The target was ribosome-binding factor A from Thermodesulfobacteriota.

Target sequence: MHYRHLRVAELIKEALGLILLEDIRDPDLQGLITISEVEVTPDLKRARVYYRVHGEDEEWARAERGFKRARKYIRHLIGEHVFLKYIPEIDFFPDRRPEDLEKFEKVFRDLSYGKDQEDS

Starting nanobody, numbered sequentially along the chain: EVQVVESGGGLVQPGGSLRLSCAASGFSFSTNVRSLGWYRQAPGNQHERVAIIYRNGSTDYPDSVKGRFTISRDNAKNTGYLQMNSLKSEDTAVYYCATLVRIGGGYFELYWGQGTQVTVSS

Every structure and binding effect described here was computed rather than measured.

## Mutant 1: position 58

The first mutant had glutamine in place of Ser58, a CDR2 residue that only grazed the target's Arg97. It was predicted to bind more tightly than the starting design and became the template for further substitutions. Gln58 hydrogen-bonded to target Glu37 and Arg97 and lay against Tyr50 and Arg97, while nearby binder Asn56 gained a backbone hydrogen bond to target Arg48. The longer amide side chain probably reached partners that serine could not.

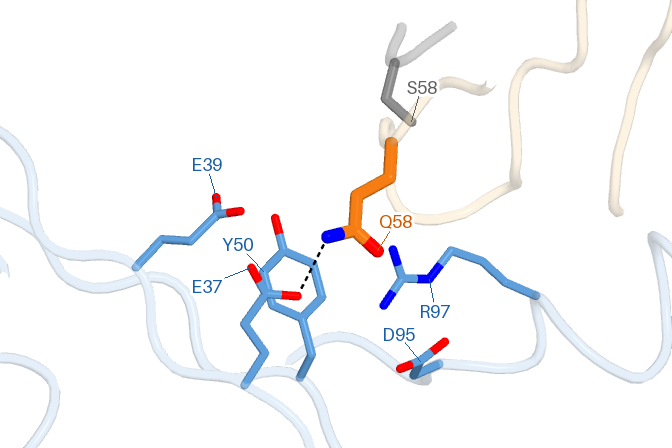
Glutamine (new, orange) in place of Ser58 (old, gray), with target residues including Glu37, Tyr50 and Arg97 in blue. Dashes in these pictures mark polar contacts in a single prediction; the text follows the consensus of the predictions, so the two can differ.

## Mutant 2: position 108

Tyrosine was tried in place of the binder's Phe108, in CDR3, which had marginal contact with target Lys103. Predicted binding was about the same, so the template was kept. Tyrosine made equally little contact, suggesting that its hydroxyl found no useful partner.

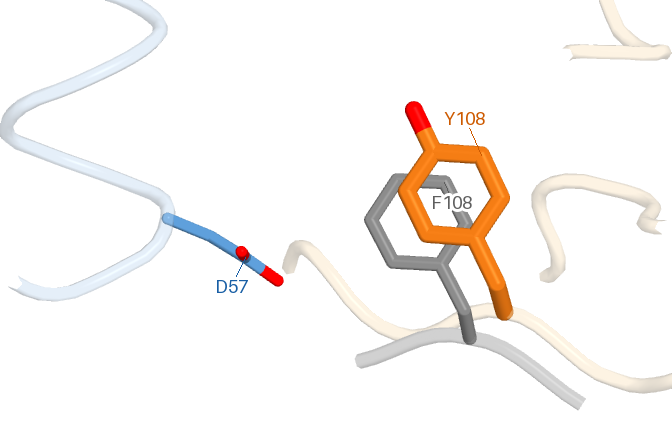
Tyrosine in place of binder Phe108, with target Asp57.

## Mutant 3: position 36

This mutant carried isoleucine in place of Leu36, a CDR1 residue that brushed target Phe104. Predicted affinity hardly moved, and leucine stayed. Isoleucine also just brushed the ring, so the different branching apparently mattered little.

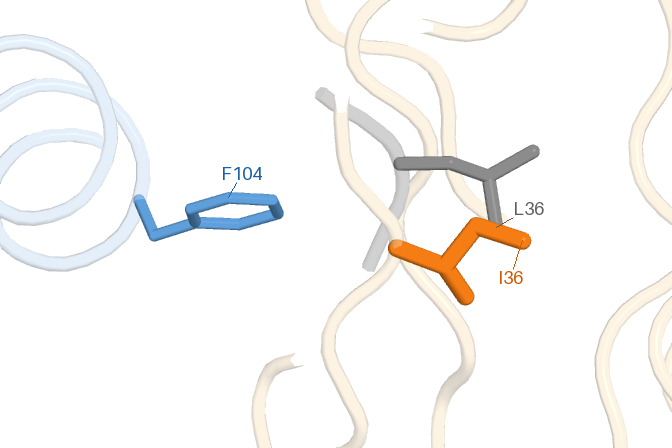
Isoleucine in place of Leu36, with target Phe104.

## Mutant 4: position 34

Histidine was put in place of Arg34 in CDR1, which formed a salt bridge with target Asp100 but lay near the like-charged Arg96. The substitution was computed to be roughly neutral and was not kept. Histidine scarcely reached Asp100. Losing the attraction may have been offset by relief from the repulsion.

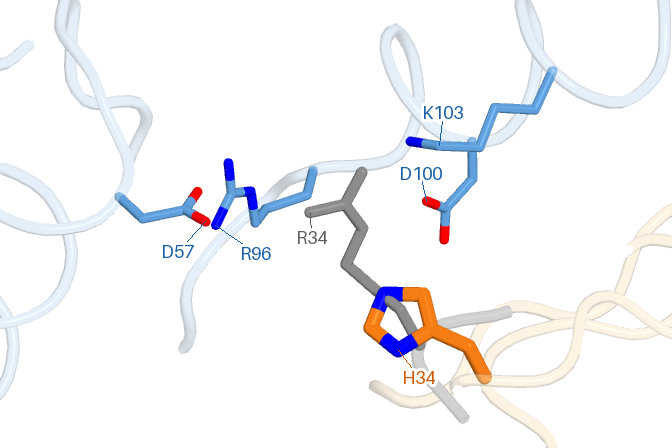
Histidine in place of Arg34, with target Arg96, Asp100 and Lys103.

## Mutant 5: position 37

Next came glutamate in place of Gly37, a CDR1 residue lightly touching target Phe104. Predicted binding was far weaker, and glycine was retained. No reliable complex could be modelled, but a charged side chain would probably have been crowded and cut off from water beside the aromatic ring.

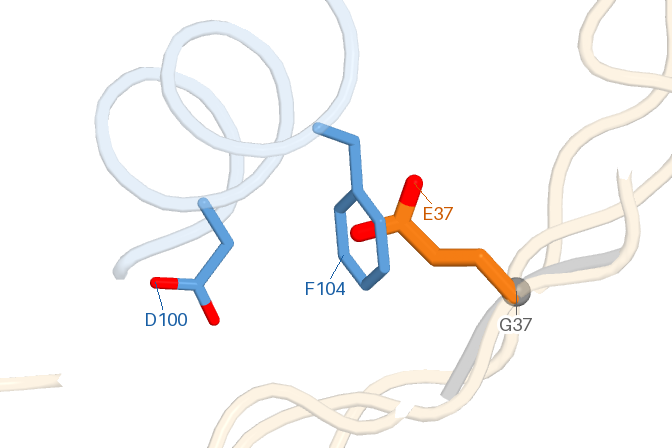
Glutamate in place of Gly37, overlaid on the template's pose, with target Asp100 and Phe104.

## Mutant 6: position 52

Tyrosine was introduced in place of Ile52, which rested against target Phe104 from CDR2. This mutant was predicted to bind far worse and was set aside. Its placement on the target was uncertain. The large ring, with its polar tip, may not have fitted a space suited to an aliphatic side chain.

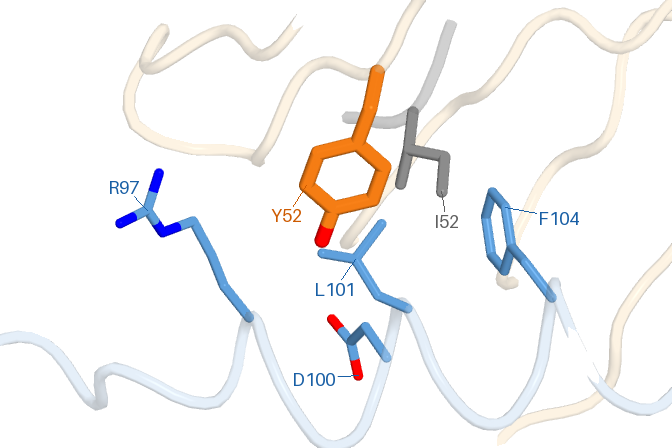
Tyrosine in place of Ile52, with target Asp100, Leu101 and Phe104.

## Mutant 7: position 58

Here isoleucine stood in place of Gln58, which hydrogen-bonded to target Glu37 and Arg97 and contacted Tyr50. Predicted affinity decreased, so glutamine stayed. Isoleucine kept only the packing against Arg97. A hydrocarbon side chain cannot form hydrogen bonds, and their loss probably outweighed new packing elsewhere, against target Leu101 and Phe108.

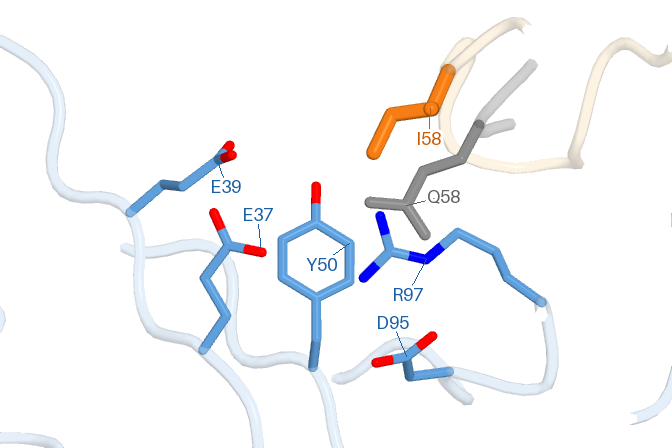
Isoleucine in place of Gln58, with target Glu37, Tyr50 and Arg97.

## Mutant 8: positions 54 and 58

This mutant had glutamate in place of both Tyr54 and Gln58 in CDR2. The tyrosine had lain against target Arg97 and Asp100, and the glutamine had bridged Glu37 and Arg97. The pair was computed to be strongly unfavorable and was dropped. No dependable structure emerged. Repulsion from target Asp100 and Glu37 was plausible, although this mutant could not separate the two effects.

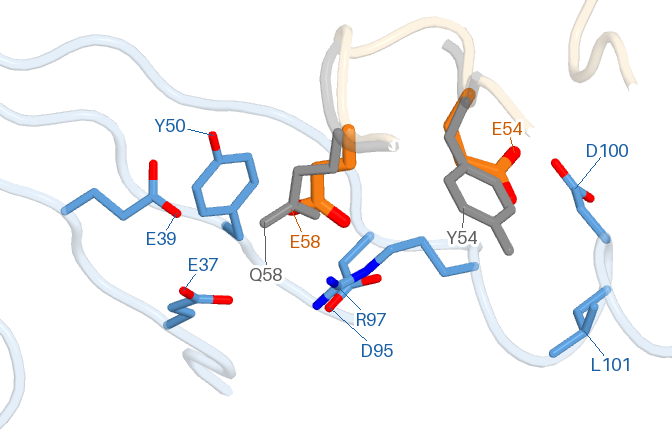
Glutamates in place of Tyr54 and Gln58, overlaid on the template's pose, with target Glu37, Arg97 and Asp100.

## Mutant 9: position 107

Serine was tried in place of Tyr107, a CDR3 residue with no consistent target contact. Predicted binding was stronger, and this mutant became the template. Serine had no consistent partner either, so the contacts did not explain the gain.

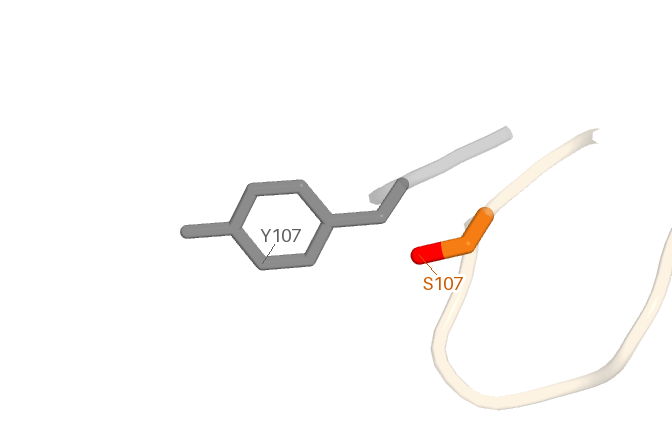
Serine in place of Tyr107, with no target residue near enough to show.

## Mutant 10: positions 100 and 108

In the binder's CDR3, histidine in place of Leu100 was combined with valine in place of Phe108. The leucine had packed against target Asp100 and Lys103, whereas the phenylalanine only grazed Lys103. Predicted affinity decreased sharply, and neither substitution was kept. The complex could not be modelled with confidence. Losing leucine's packing was a possible cause, but neither change was tested alone.

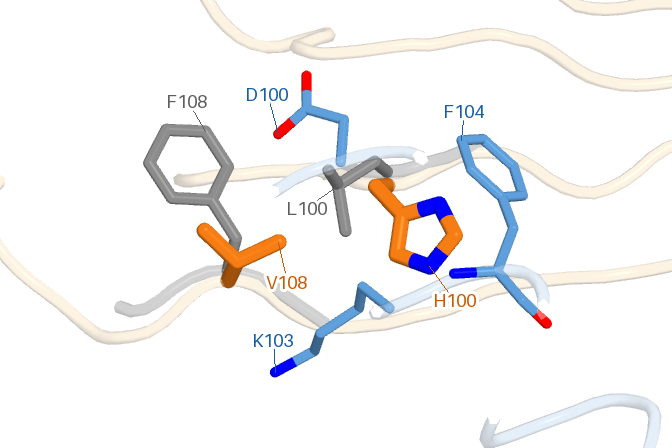
Histidine and valine in place of binder Leu100 and Phe108, overlaid on the template's pose, with target Asp100, Lys103 and Phe104.

## Mutant 11: position 108

Alanine was put in place of binder Phe108, which lightly touched target Lys103. The mutant was predicted to bind about as well as the template, which was retained. Ala108 made a backbone hydrogen bond to Lys103. With phenylalanine, tyrosine and alanine faring alike, the ring seemed dispensable.

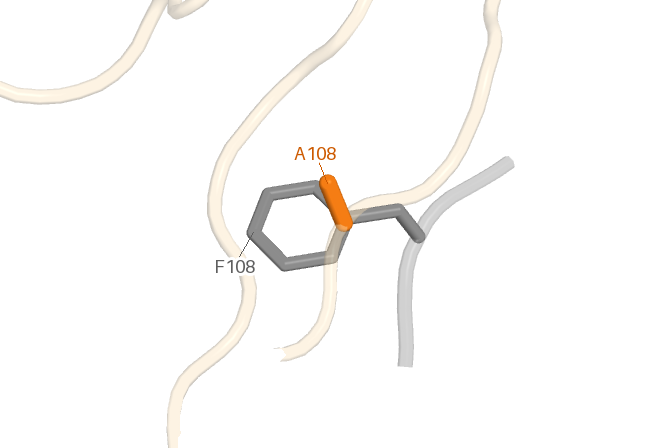
Alanine in place of binder Phe108, with no target residue near enough to show.

## Mutant 12: positions 55 and 106

Glycine in place of Arg55 in CDR2 came together with lysine in place of Gly106 in CDR3. Arg55 had no persistent partner, and Gly106 just reached target Asp57. Predicted affinity increased greatly, making this mutant the template. Neither new residue held a target contact, and binder Gln46 lost a hydrogen bond to target Tyr113. The contacts therefore left the gain unexplained, and neither substitution could be credited alone.

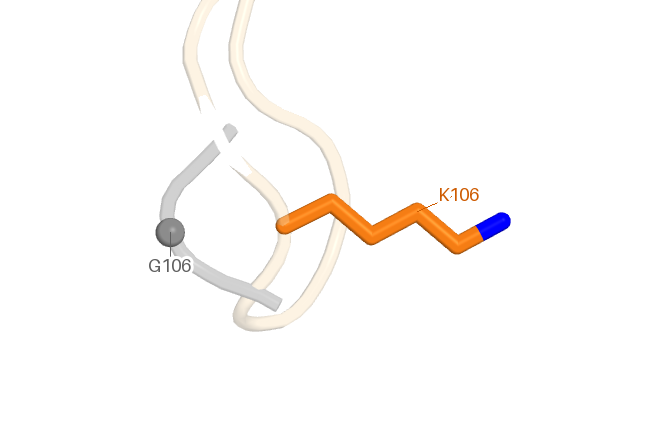
Lysine in place of Gly106, with no target residue near enough to show.

## Mutant 13: positions 35 and 56

This mutant carried glycine in place of Ser35 in CDR1 and leucine in place of Asn56 in CDR2. Ser35 had hydrogen-bonded to target Asp100 and packed against Phe104. Asn56 had touched target Tyr50 and made backbone-mediated hydrogen bonds with Arg48 and Pro94. The mutant was predicted to bind much more weakly and was discarded.

Gly35 merely skimmed target Phe104, and Leu56 lay against target Tyr50 and Phe93. The hydrogen bonds of both positions vanished, as did those of binder Gln58. Nonpolar packing apparently could not replace this polar network, though each substitution's share was unknown.

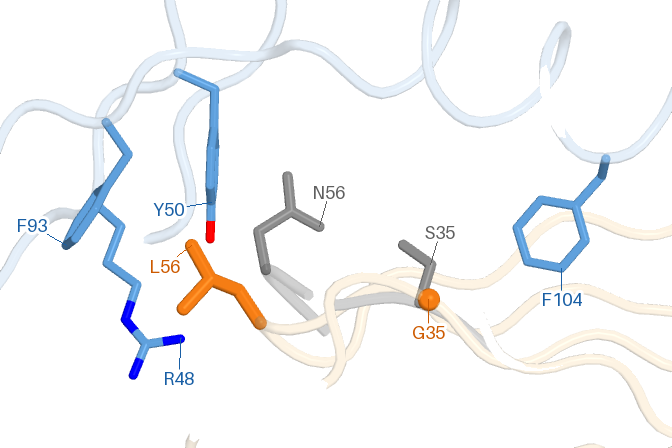
Glycine and leucine in place of Ser35 and Asn56, with the template overlaid on the new pose beside target Arg48, Tyr50, Phe93 and Phe104.

## Mutant 14: position 54

Glutamate was tried alone in place of Tyr54, whose ring rested on target Arg97 and Asp100. Predicted binding was far weaker, and tyrosine stayed. There was no trustworthy pose, but removing the ring and bringing a negative charge toward Asp100 were likely causes.

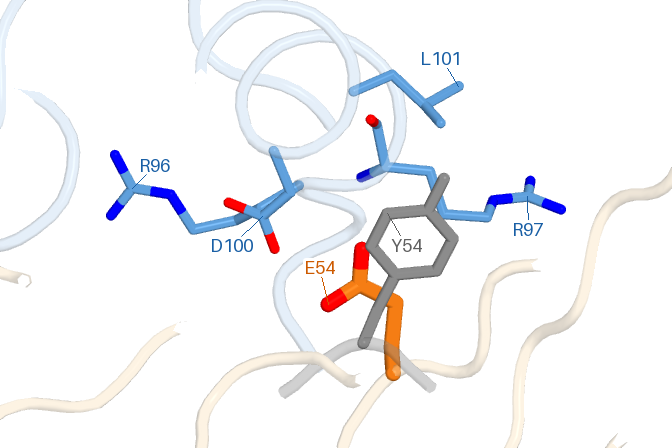
Glutamate in place of Tyr54, with target Arg96, Arg97 and Asp100.

## Mutant 15: position 58

Serine returned in place of Gln58, the partner of target Glu37, Tyr50 and Arg97. The reversion was computed to be highly unfavorable and was not kept. Serine hydrogen-bonded only to Arg97, and binder Asn56 lost its bonds to target Arg48 and Pro94. As in mutant 1, glutamine's reach seemed to support its neighbor's contacts as well as its own.

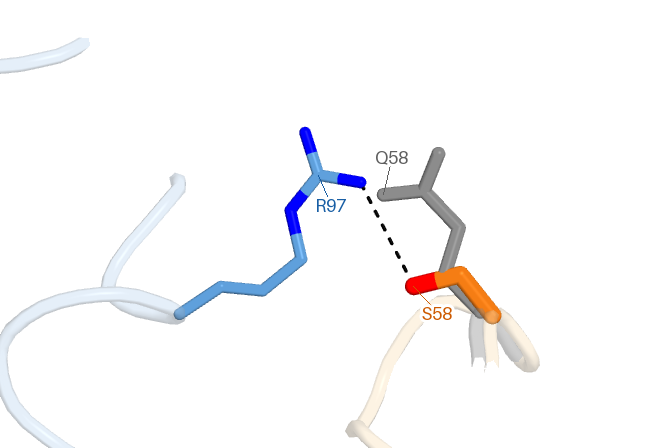
Serine in place of Gln58, with the template overlaid on the new pose beside target Arg97.

## Mutant 16: position 52

Leucine was introduced in place of Ile52, which packed against target Phe104. Predicted affinity was essentially unchanged, and the template stood. Leucine touched both Phe104 and Leu101 of the target. Taken with the tyrosine mutant, this suggested that size and aliphatic character mattered more than branching.

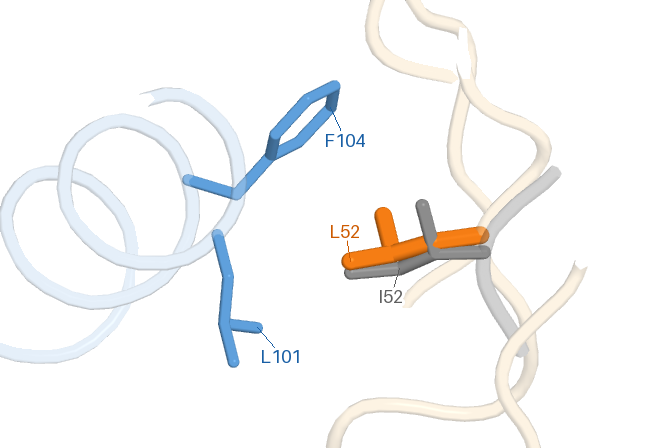
Leucine in place of Ile52, with target Leu101 and Phe104.

## Mutant 17: positions 54 and 58

Alanine in place of Tyr54 was paired with proline in place of Gln58. The tyrosine had contacted target Arg97 and Asp100, and the glutamine Glu37, Tyr50 and Arg97. The mutant was predicted to bind far worse and was dropped. Alanine reached only Arg97, while proline packed against Tyr50 and Arg97 without hydrogen bonds. Binder Asn56 also lost its hold on target Tyr50 and Pro94. Either substitution, or both, could have been responsible.

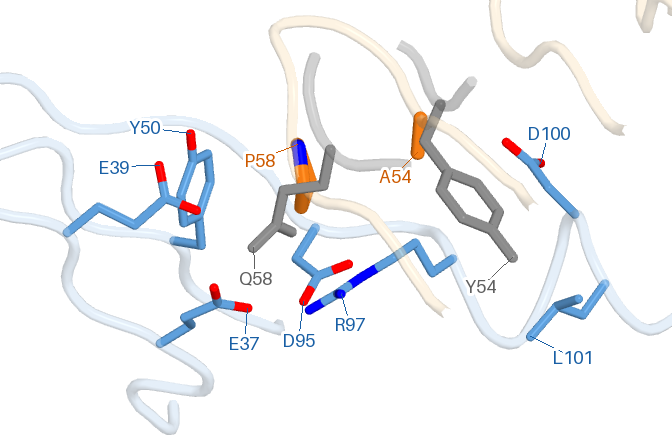
Alanine and proline in place of Tyr54 and Gln58, with target Glu37, Tyr50, Arg97 and Asp100.

## Mutant 18: position 107

Tyrosine returned in place of Ser107, which had no lasting target contact. Predicted binding was about the same, so serine remained. Tyrosine again found no regular partner. The earlier advantage of serine may have depended on the surrounding sequence, which had since changed at positions 55 and 106.

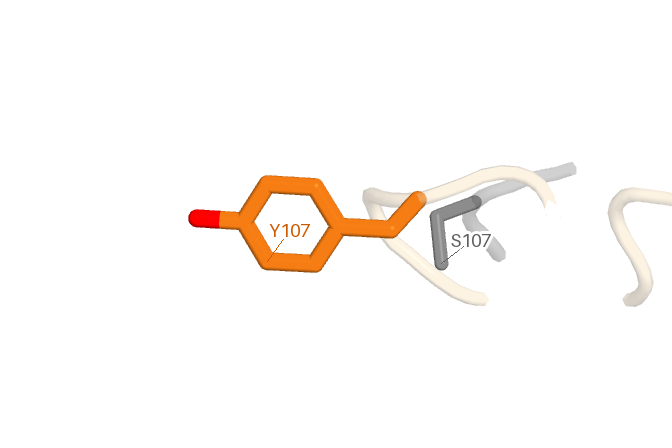
Tyrosine in place of Ser107, with no target residue near enough to show.

## The resulting design

The best design was mutant 12, which carried Gly55, Gln58, Lys106 and Ser107. Its interface was modelled with confidence, and it was predicted to bind far more tightly than the starting nanobody.

Final sequence: EVQVVESGGGLVQPGGSLRLSCAASGFSFSTNVRSLGWYRQAPGNQHERVAIIYGNGQTDYPDSVKGRFTISRDNAKNTGYLQMNSLKSEDTAVYYCATLVRIGGKSFELYWGQGTQVTVSS

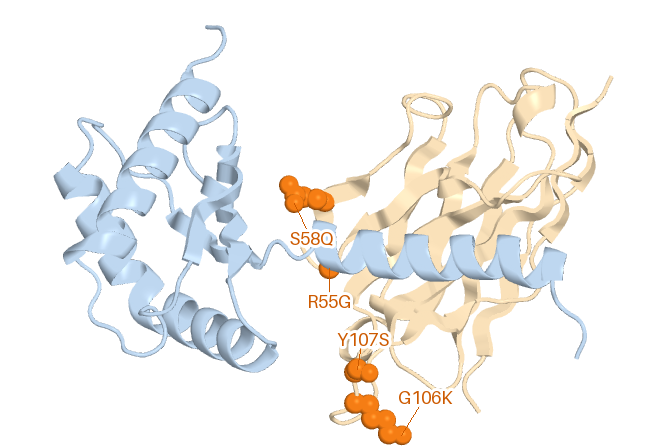
The final complex, with the target pale blue, the binder pale orange and side chains differing from the start as orange spheres.

## What the predictions favored

In the model, the target's helical face of Phe104, Val107, Phe108 and Leu111 was covered largely by aromatic and aliphatic binder residues: Tyr39, His47, Ile52, Tyr96, Ala98, Leu100, Leu110 and Trp112. Most were never varied, so their importance was inferred from contacts. Around them, binder Ser35 and Arg34 paired with target Asp100, and binder Tyr39 and Arg49 with target Glu105.

The predictions favored glycine at binder position 37, isoleucine or leucine at 52, tyrosine at 54 and a long, neutral hydrogen-bonding side chain, glutamine, at 58. They tolerated the single substitutions tried at 34, 36 and 108, and favored Gly55 with Lys106 for reasons the contacts did not reveal. They argued against glutamate at 37 or 54, tyrosine at 52, a short or nonpolar residue at 58, and removing the polar side chains of Ser35 and Asn56 together.